# A nanobody against a Pseudoteredinibacter ABM domain

A methionine on a β-strand, offering a flexible, nonpolar side chain, lay at the center of the modelled binding site on the target, an ABM domain-containing protein from Pseudoteredinibacter. The binder was a 119-residue nanobody. Every structure and outcome described here came from computation, not from measurement.

Target sequence: MQNSVIELVTFRCKDGVSQDAMTKTANAMEAFLHSQNGFIYRSLSRDEDDVWHDIIYWQTQEAAKQAGENFMRDAQCQDMMAHIDPKSVRMRHMQACSEIISCES

Starting nanobody: QVQLVESGGGLVQAGGSLRLSCGASGTDGWIIQMGWYRQASGKQRELVASILYFGLADYADSVKGRFTISRDNAKNTVYLQMNSLKPEDTAVYYCKATVQDSVRRDEYWGQGTQVTVSS

Numbering runs sequentially along each chain and follows no antibody convention. That methionine, target Met91, met the nanobody's Ile32 from CDR1 and Tyr53 and Phe54 from CDR2, while Arg105 from CDR3 hydrogen-bonded to its backbone. Each design was made from and compared with the incumbent, the best design so far.

## CDR2 and the surface around Met91

Following Phe54Trp and Asp58Glu, the complex showed greatly impaired predicted binding. Tryptophan kept the phenylalanine's contacts with target Phe71, Met81 and Met91 and added Val9. Glutamate, although still negative, lost the salt bridge to target Lys87 and the packing against Pro86. Either the larger ring or the longer acid could have been responsible.

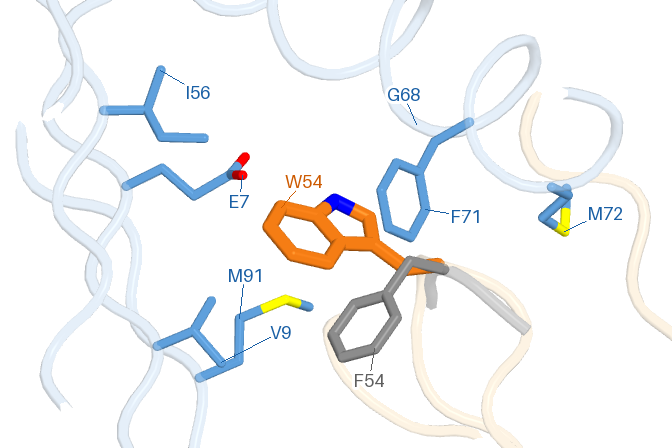
Phe54Trp near target Val9, Phe71 and Met91, with the old side chain gray, the new one orange and target residues blue. Only one of the repeated predictions is pictured each time, with dashes for its possible hydrogen bonds; the description keeps to bonds found in a majority of the models.

Relative to the incumbent, Leu52Phe with Phe54Tyr weakened the predicted association. Binder Phe52 kept the leucine's contact with target Val89 and also reached Met91, but Tyr54 lost target Phe71. CDR1 also lost its backbone hydrogen bonds to target Gln61 and Lys65. A hydroxyl may be poorly suited to this nonpolar patch.

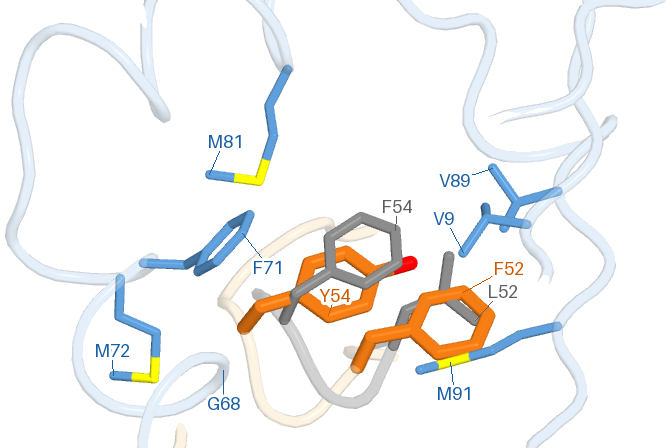
Leu52Phe and Phe54Tyr with target Phe71, Met81, Val89 and Met91.

With Phe54Leu alone, the nanobody was predicted to bind far more loosely. It adopted a different pose, in which leucine touched target Gly68 and Met91 but neither Phe71 nor Met81. Hydrophobicity alone was apparently insufficient, and the flat ring probably helped to seat the loop.

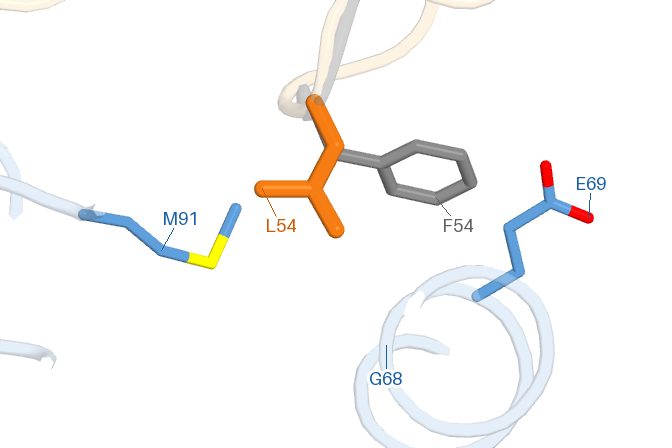
Phe54Leu near target Gly68, Glu69 and Met91, with the old binder laid onto the new pose.

The binder with Ile32Ser was a weaker predicted candidate than the incumbent. Isoleucine had rested against target Met91, whereas the small, polar serine found no lasting partner. Binder Gln100 also lost its hold on target His93, suggesting that this CDR1 side chain supported neighboring contacts.

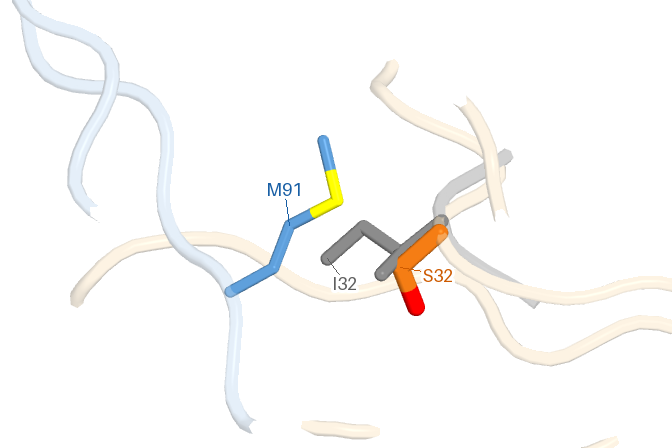
Ile32Ser beside target Met91.

Following Tyr53Trp and Ala57Gly, computed binding was impaired. Tryptophan kept target Gly68 and Met91 and reached Val9, but gave up the tyrosine's packing against Lys65 and its hydrogen bond to that residue's backbone. Position 57 only grazed target Pro86 in either form, although glycine may have loosened the loop.

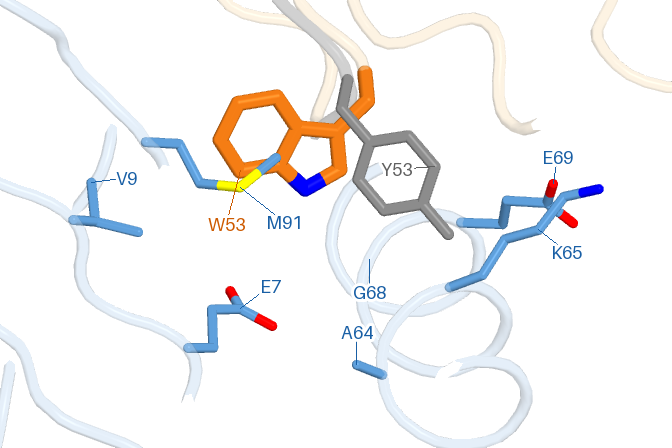
Tyr53Trp with target Val9, Lys65, Gly68 and Met91.

Compared with the incumbent, Phe54Asn with Arg105Asn weakened the modelled association. Binder Asn54 touched target Gly68 and Phe71 but neither Met81 nor Met91. Asn105 removed a positive charge from beside target Arg92, yet lost the hydrogen bond to the Met91 backbone, perhaps for lack of reach.

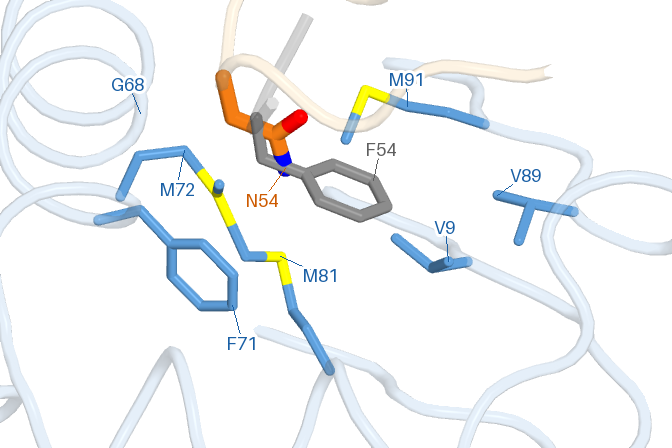
Phe54Asn with target Gly68, Phe71, Met81 and Met91.

With Tyr53Gln and Asp58Asn, the nanobody was expected to bind far more loosely. It could not be placed reliably, so its new contacts were unknown. The substitutions removed both the ring that had lain against target Lys65, Gly68 and Met91 and the charge that had paired with Lys87.

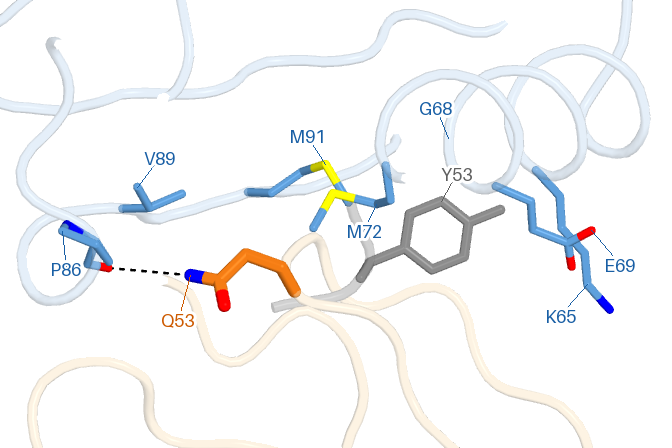
Tyr53Gln with target Lys65, Gly68 and Met91.

The design carrying Leu52Asp and Phe54Asp was a far weaker predicted binder than the incumbent. No dependable pose emerged. The original side chains had covered target Val89, Phe71, Met81 and Met91, a surface that would probably offer two carboxylates little in exchange for shedding their water.

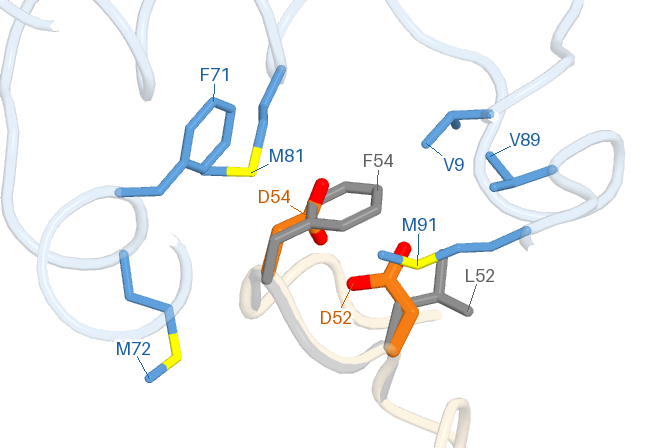
Leu52Asp and Phe54Asp, laid onto the earlier pose, near target Phe71, Met81, Val89 and Met91.

Following Leu52Val and Asp58Leu, predicted binding fell sharply. The arrangement of the complex was again uncertain. Valine had less reach toward target Val89, and leucine could not replace the salt bridge to Lys87, but their effects could not be separated.

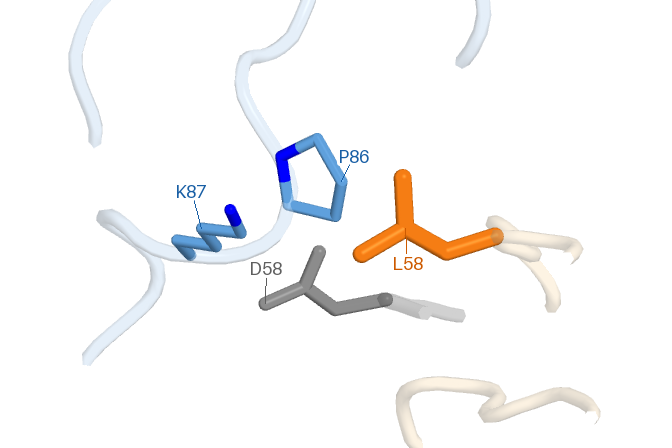
Asp58Leu beside target Pro86 and Lys87.

## CDR1 and the target helix

Relative to the incumbent, still the starting nanobody, Trp30Ile weakened the predicted association. Tryptophan had spanned target Gln61, Ala64 and Lys65 on the helix and His93 on the strand. The smaller isoleucine kept only Gln61 and His93, and the backbone hydrogen bonds from binder Asp28 and Gly29 to target Lys65 disappeared. Reduced contact with the helix plausibly explained the decline.

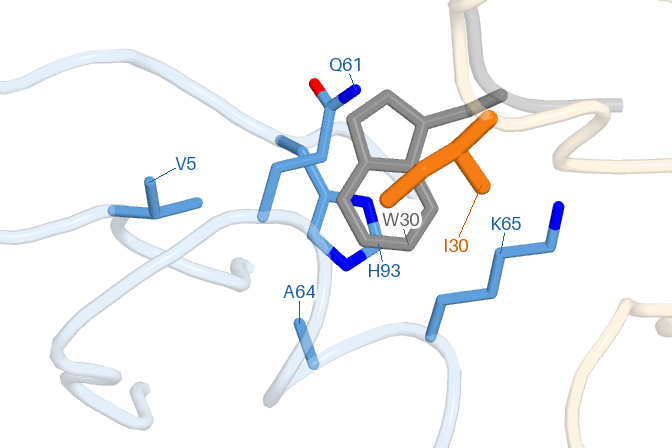
Trp30Ile with target Gln61, Ala64, Lys65 and His93.

With Trp30Phe and Ile32Phe, the nanobody was modelled as binding far more loosely. Binder Phe30 lost target Ala64, while Phe32 spread along Val89, Arg90 and Met91. CDR1 lost its backbone hydrogen bonds to the helix, and binder Arg105 came near another positive residue, target Arg90. Broader contact with the strand evidently did not compensate.

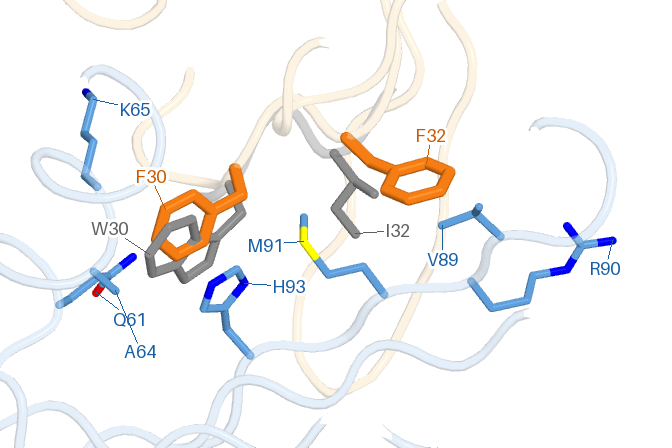
Trp30Phe and Ile32Phe with target Gln61, Lys65, Arg90, Met91 and His93.

## CDR2 beside Met81 and Val89

The binder with Leu52Tyr and Phe54Leu was a far weaker predicted candidate than the incumbent. The pose changed, with Tyr52 meeting target Arg73 instead of Val89, and Leu54 lying against target Gly68, Met72 and Met91. Since Phe54Leu alone had also shifted the pose, the tyrosine need not have been at fault.

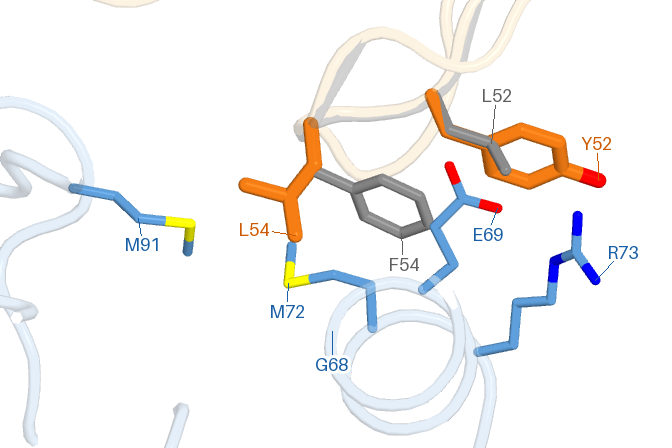
Leu52Tyr and Phe54Leu near target Gly68, Met72, Arg73 and Met91, with the old binder laid onto the new pose.

Following Leu52Phe alone, the complex showed improved predicted binding, and this design became the incumbent. Where leucine had touched only target Val89, the ring bridged Val89 and Met91. Binder Leu56 also reached target Val89, and the backbone of binder Tyr59 hydrogen-bonded to target Lys87. Fuller contact here seemingly outweighed the loss of CDR1's backbone hydrogen bonds to the helix. The result also implicated Phe54Tyr as the liability when those two substitutions had been paired.

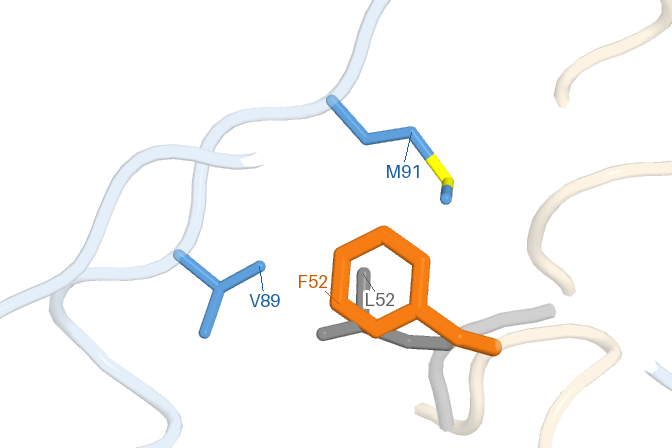
Leu52Phe beside target Val89 and Met91.

Against this new incumbent, Phe54Glu with Leu56Lys greatly weakened the computed association. The model yielded no trustworthy placement. Binder Phe54 had contacted target Gly68, Phe71, Met81 and Met91, and Leu56 had covered target Met81, Pro86 and Val89. None of these side chains offered a countercharge, which probably made charged replacements costly to bury.

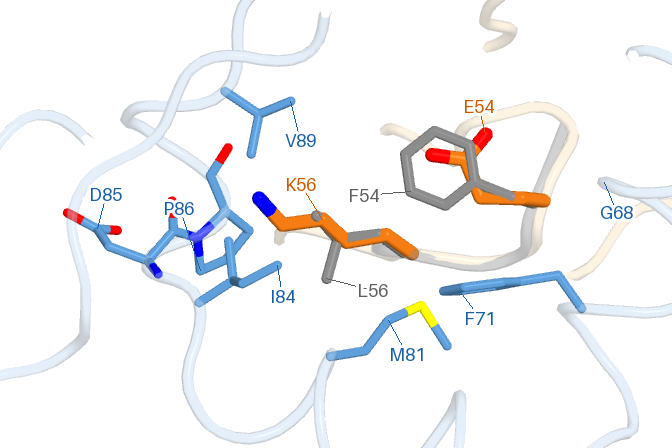
Phe54Glu and Leu56Lys, laid onto the earlier pose, near target Phe71, Met81, Pro86 and Val89.

## The strand at His93 and the neighboring helix

With Gln100Asp and Arg105Gln in CDR3, the nanobody was predicted to bind more tightly, and both substitutions joined Phe52 in the incumbent. In the preceding incumbent, Gln100 had only brushed target Gln61 and His93. Asp100 packed against target Arg92 and His93, hydrogen-bonded to the side chain and backbone of His93, and bonded through its own backbone to Gln61. Binder Gln105 preserved the hydrogen bond to the target Met91 backbone and packed against Arg92, where arginine had brought a like charge. A less positive loop probably suited this strand, although neither substitution was tested alone. Meanwhile, binder Tyr53 exchanged target Glu7, Met91 and His93 for Lys65 and Glu69.

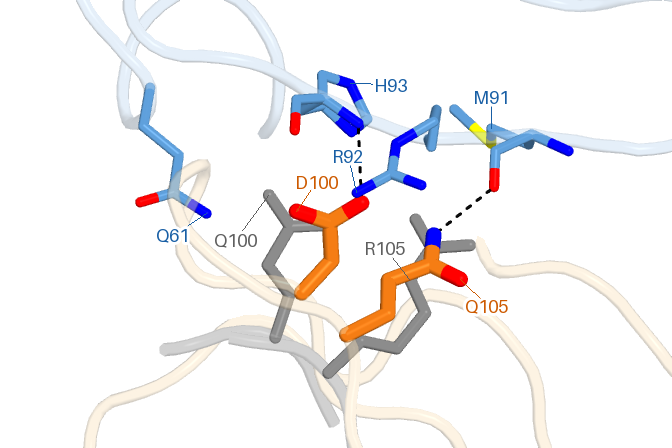
Gln100Asp and Arg105Gln with target Gln61, Met91, Arg92 and His93.

The design adding Trp30Ile and Tyr53Asn was a stronger predicted binder than the incumbent and replaced it. Ile30 lost target Ala64 but kept Gln61, His93 and, this time, Lys65. Asn53 gave up the tyrosine's packing along the helix and its hydrogen bond to target Glu69, leaving only glancing contacts. Binder Asp28 regained a backbone hydrogen bond to target Gln61 as binder Asp100 lost one. These contacts did not readily explain the gain. Because Trp30Ile alone had been unfavorable in the starting nanobody, either its effect depended on context or Tyr53Asn outweighed it.

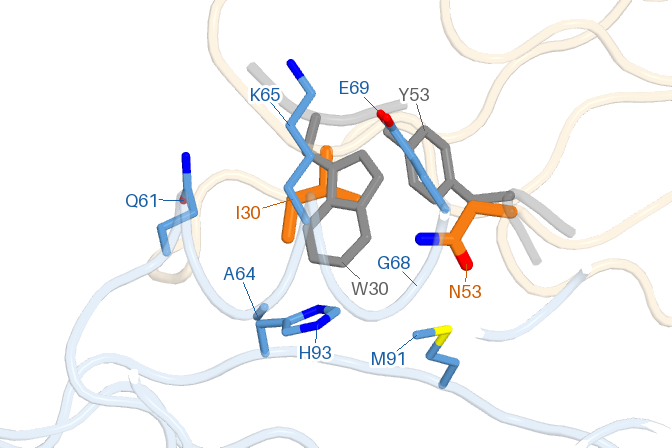
Trp30Ile and Tyr53Asn with target Gln61, Lys65, Glu69 and His93.

## The interface as a whole

The best design combined Trp30Ile, Leu52Phe, Tyr53Asn, Gln100Asp and Arg105Gln. It was predicted to bind far better than the starting nanobody, and its interface was modelled with confidence.

Final nanobody: QVQLVESGGGLVQAGGSLRLSCGASGTDGIIIQMGWYRQASGKQRELVASIFNFGLADYADSVKGRFTISRDNAKNTVYLQMNSLKPEDTAVYYCKATVDDSVRQDEYWGQGTQVTVSS

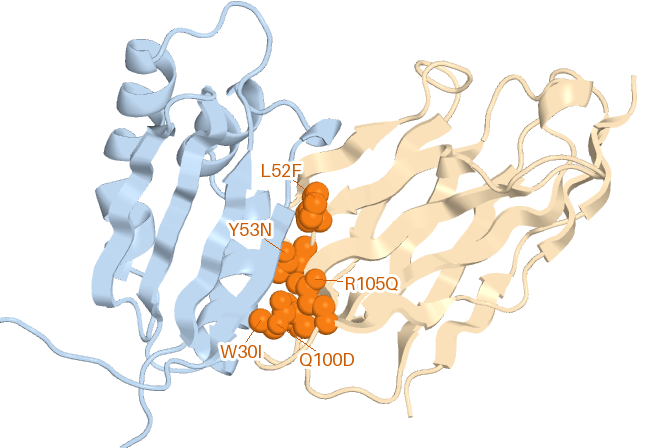
The final complex, with the target pale blue, the binder pale orange and the substituted side chains as orange spheres.

The predictions favored a nonpolar core in which binder Ile32, Phe52, Phe54 and Leu56 covered target Met91, Val89, Phe71 and Met81. Every design that replaced Phe54 fared worse, whether the replacement was larger, smaller, polar or charged. So did every design that replaced Asp58, the partner of target Lys87, although it was never changed alone.

Along the target strand from Met91 to Gln95, the predictions favored neutral or acidic hydrogen-bonding residues, supplied by binder Asp100, Ser102 and Gln105. Toward the helix, large aromatics at binder positions 30 and 53 were dispensable when exchanged together for isoleucine and asparagine in the improved background. The features to avoid appeared to be charged or small polar side chains in the core, loss of the salt bridge to target Lys87, and positive charge beside target Arg92.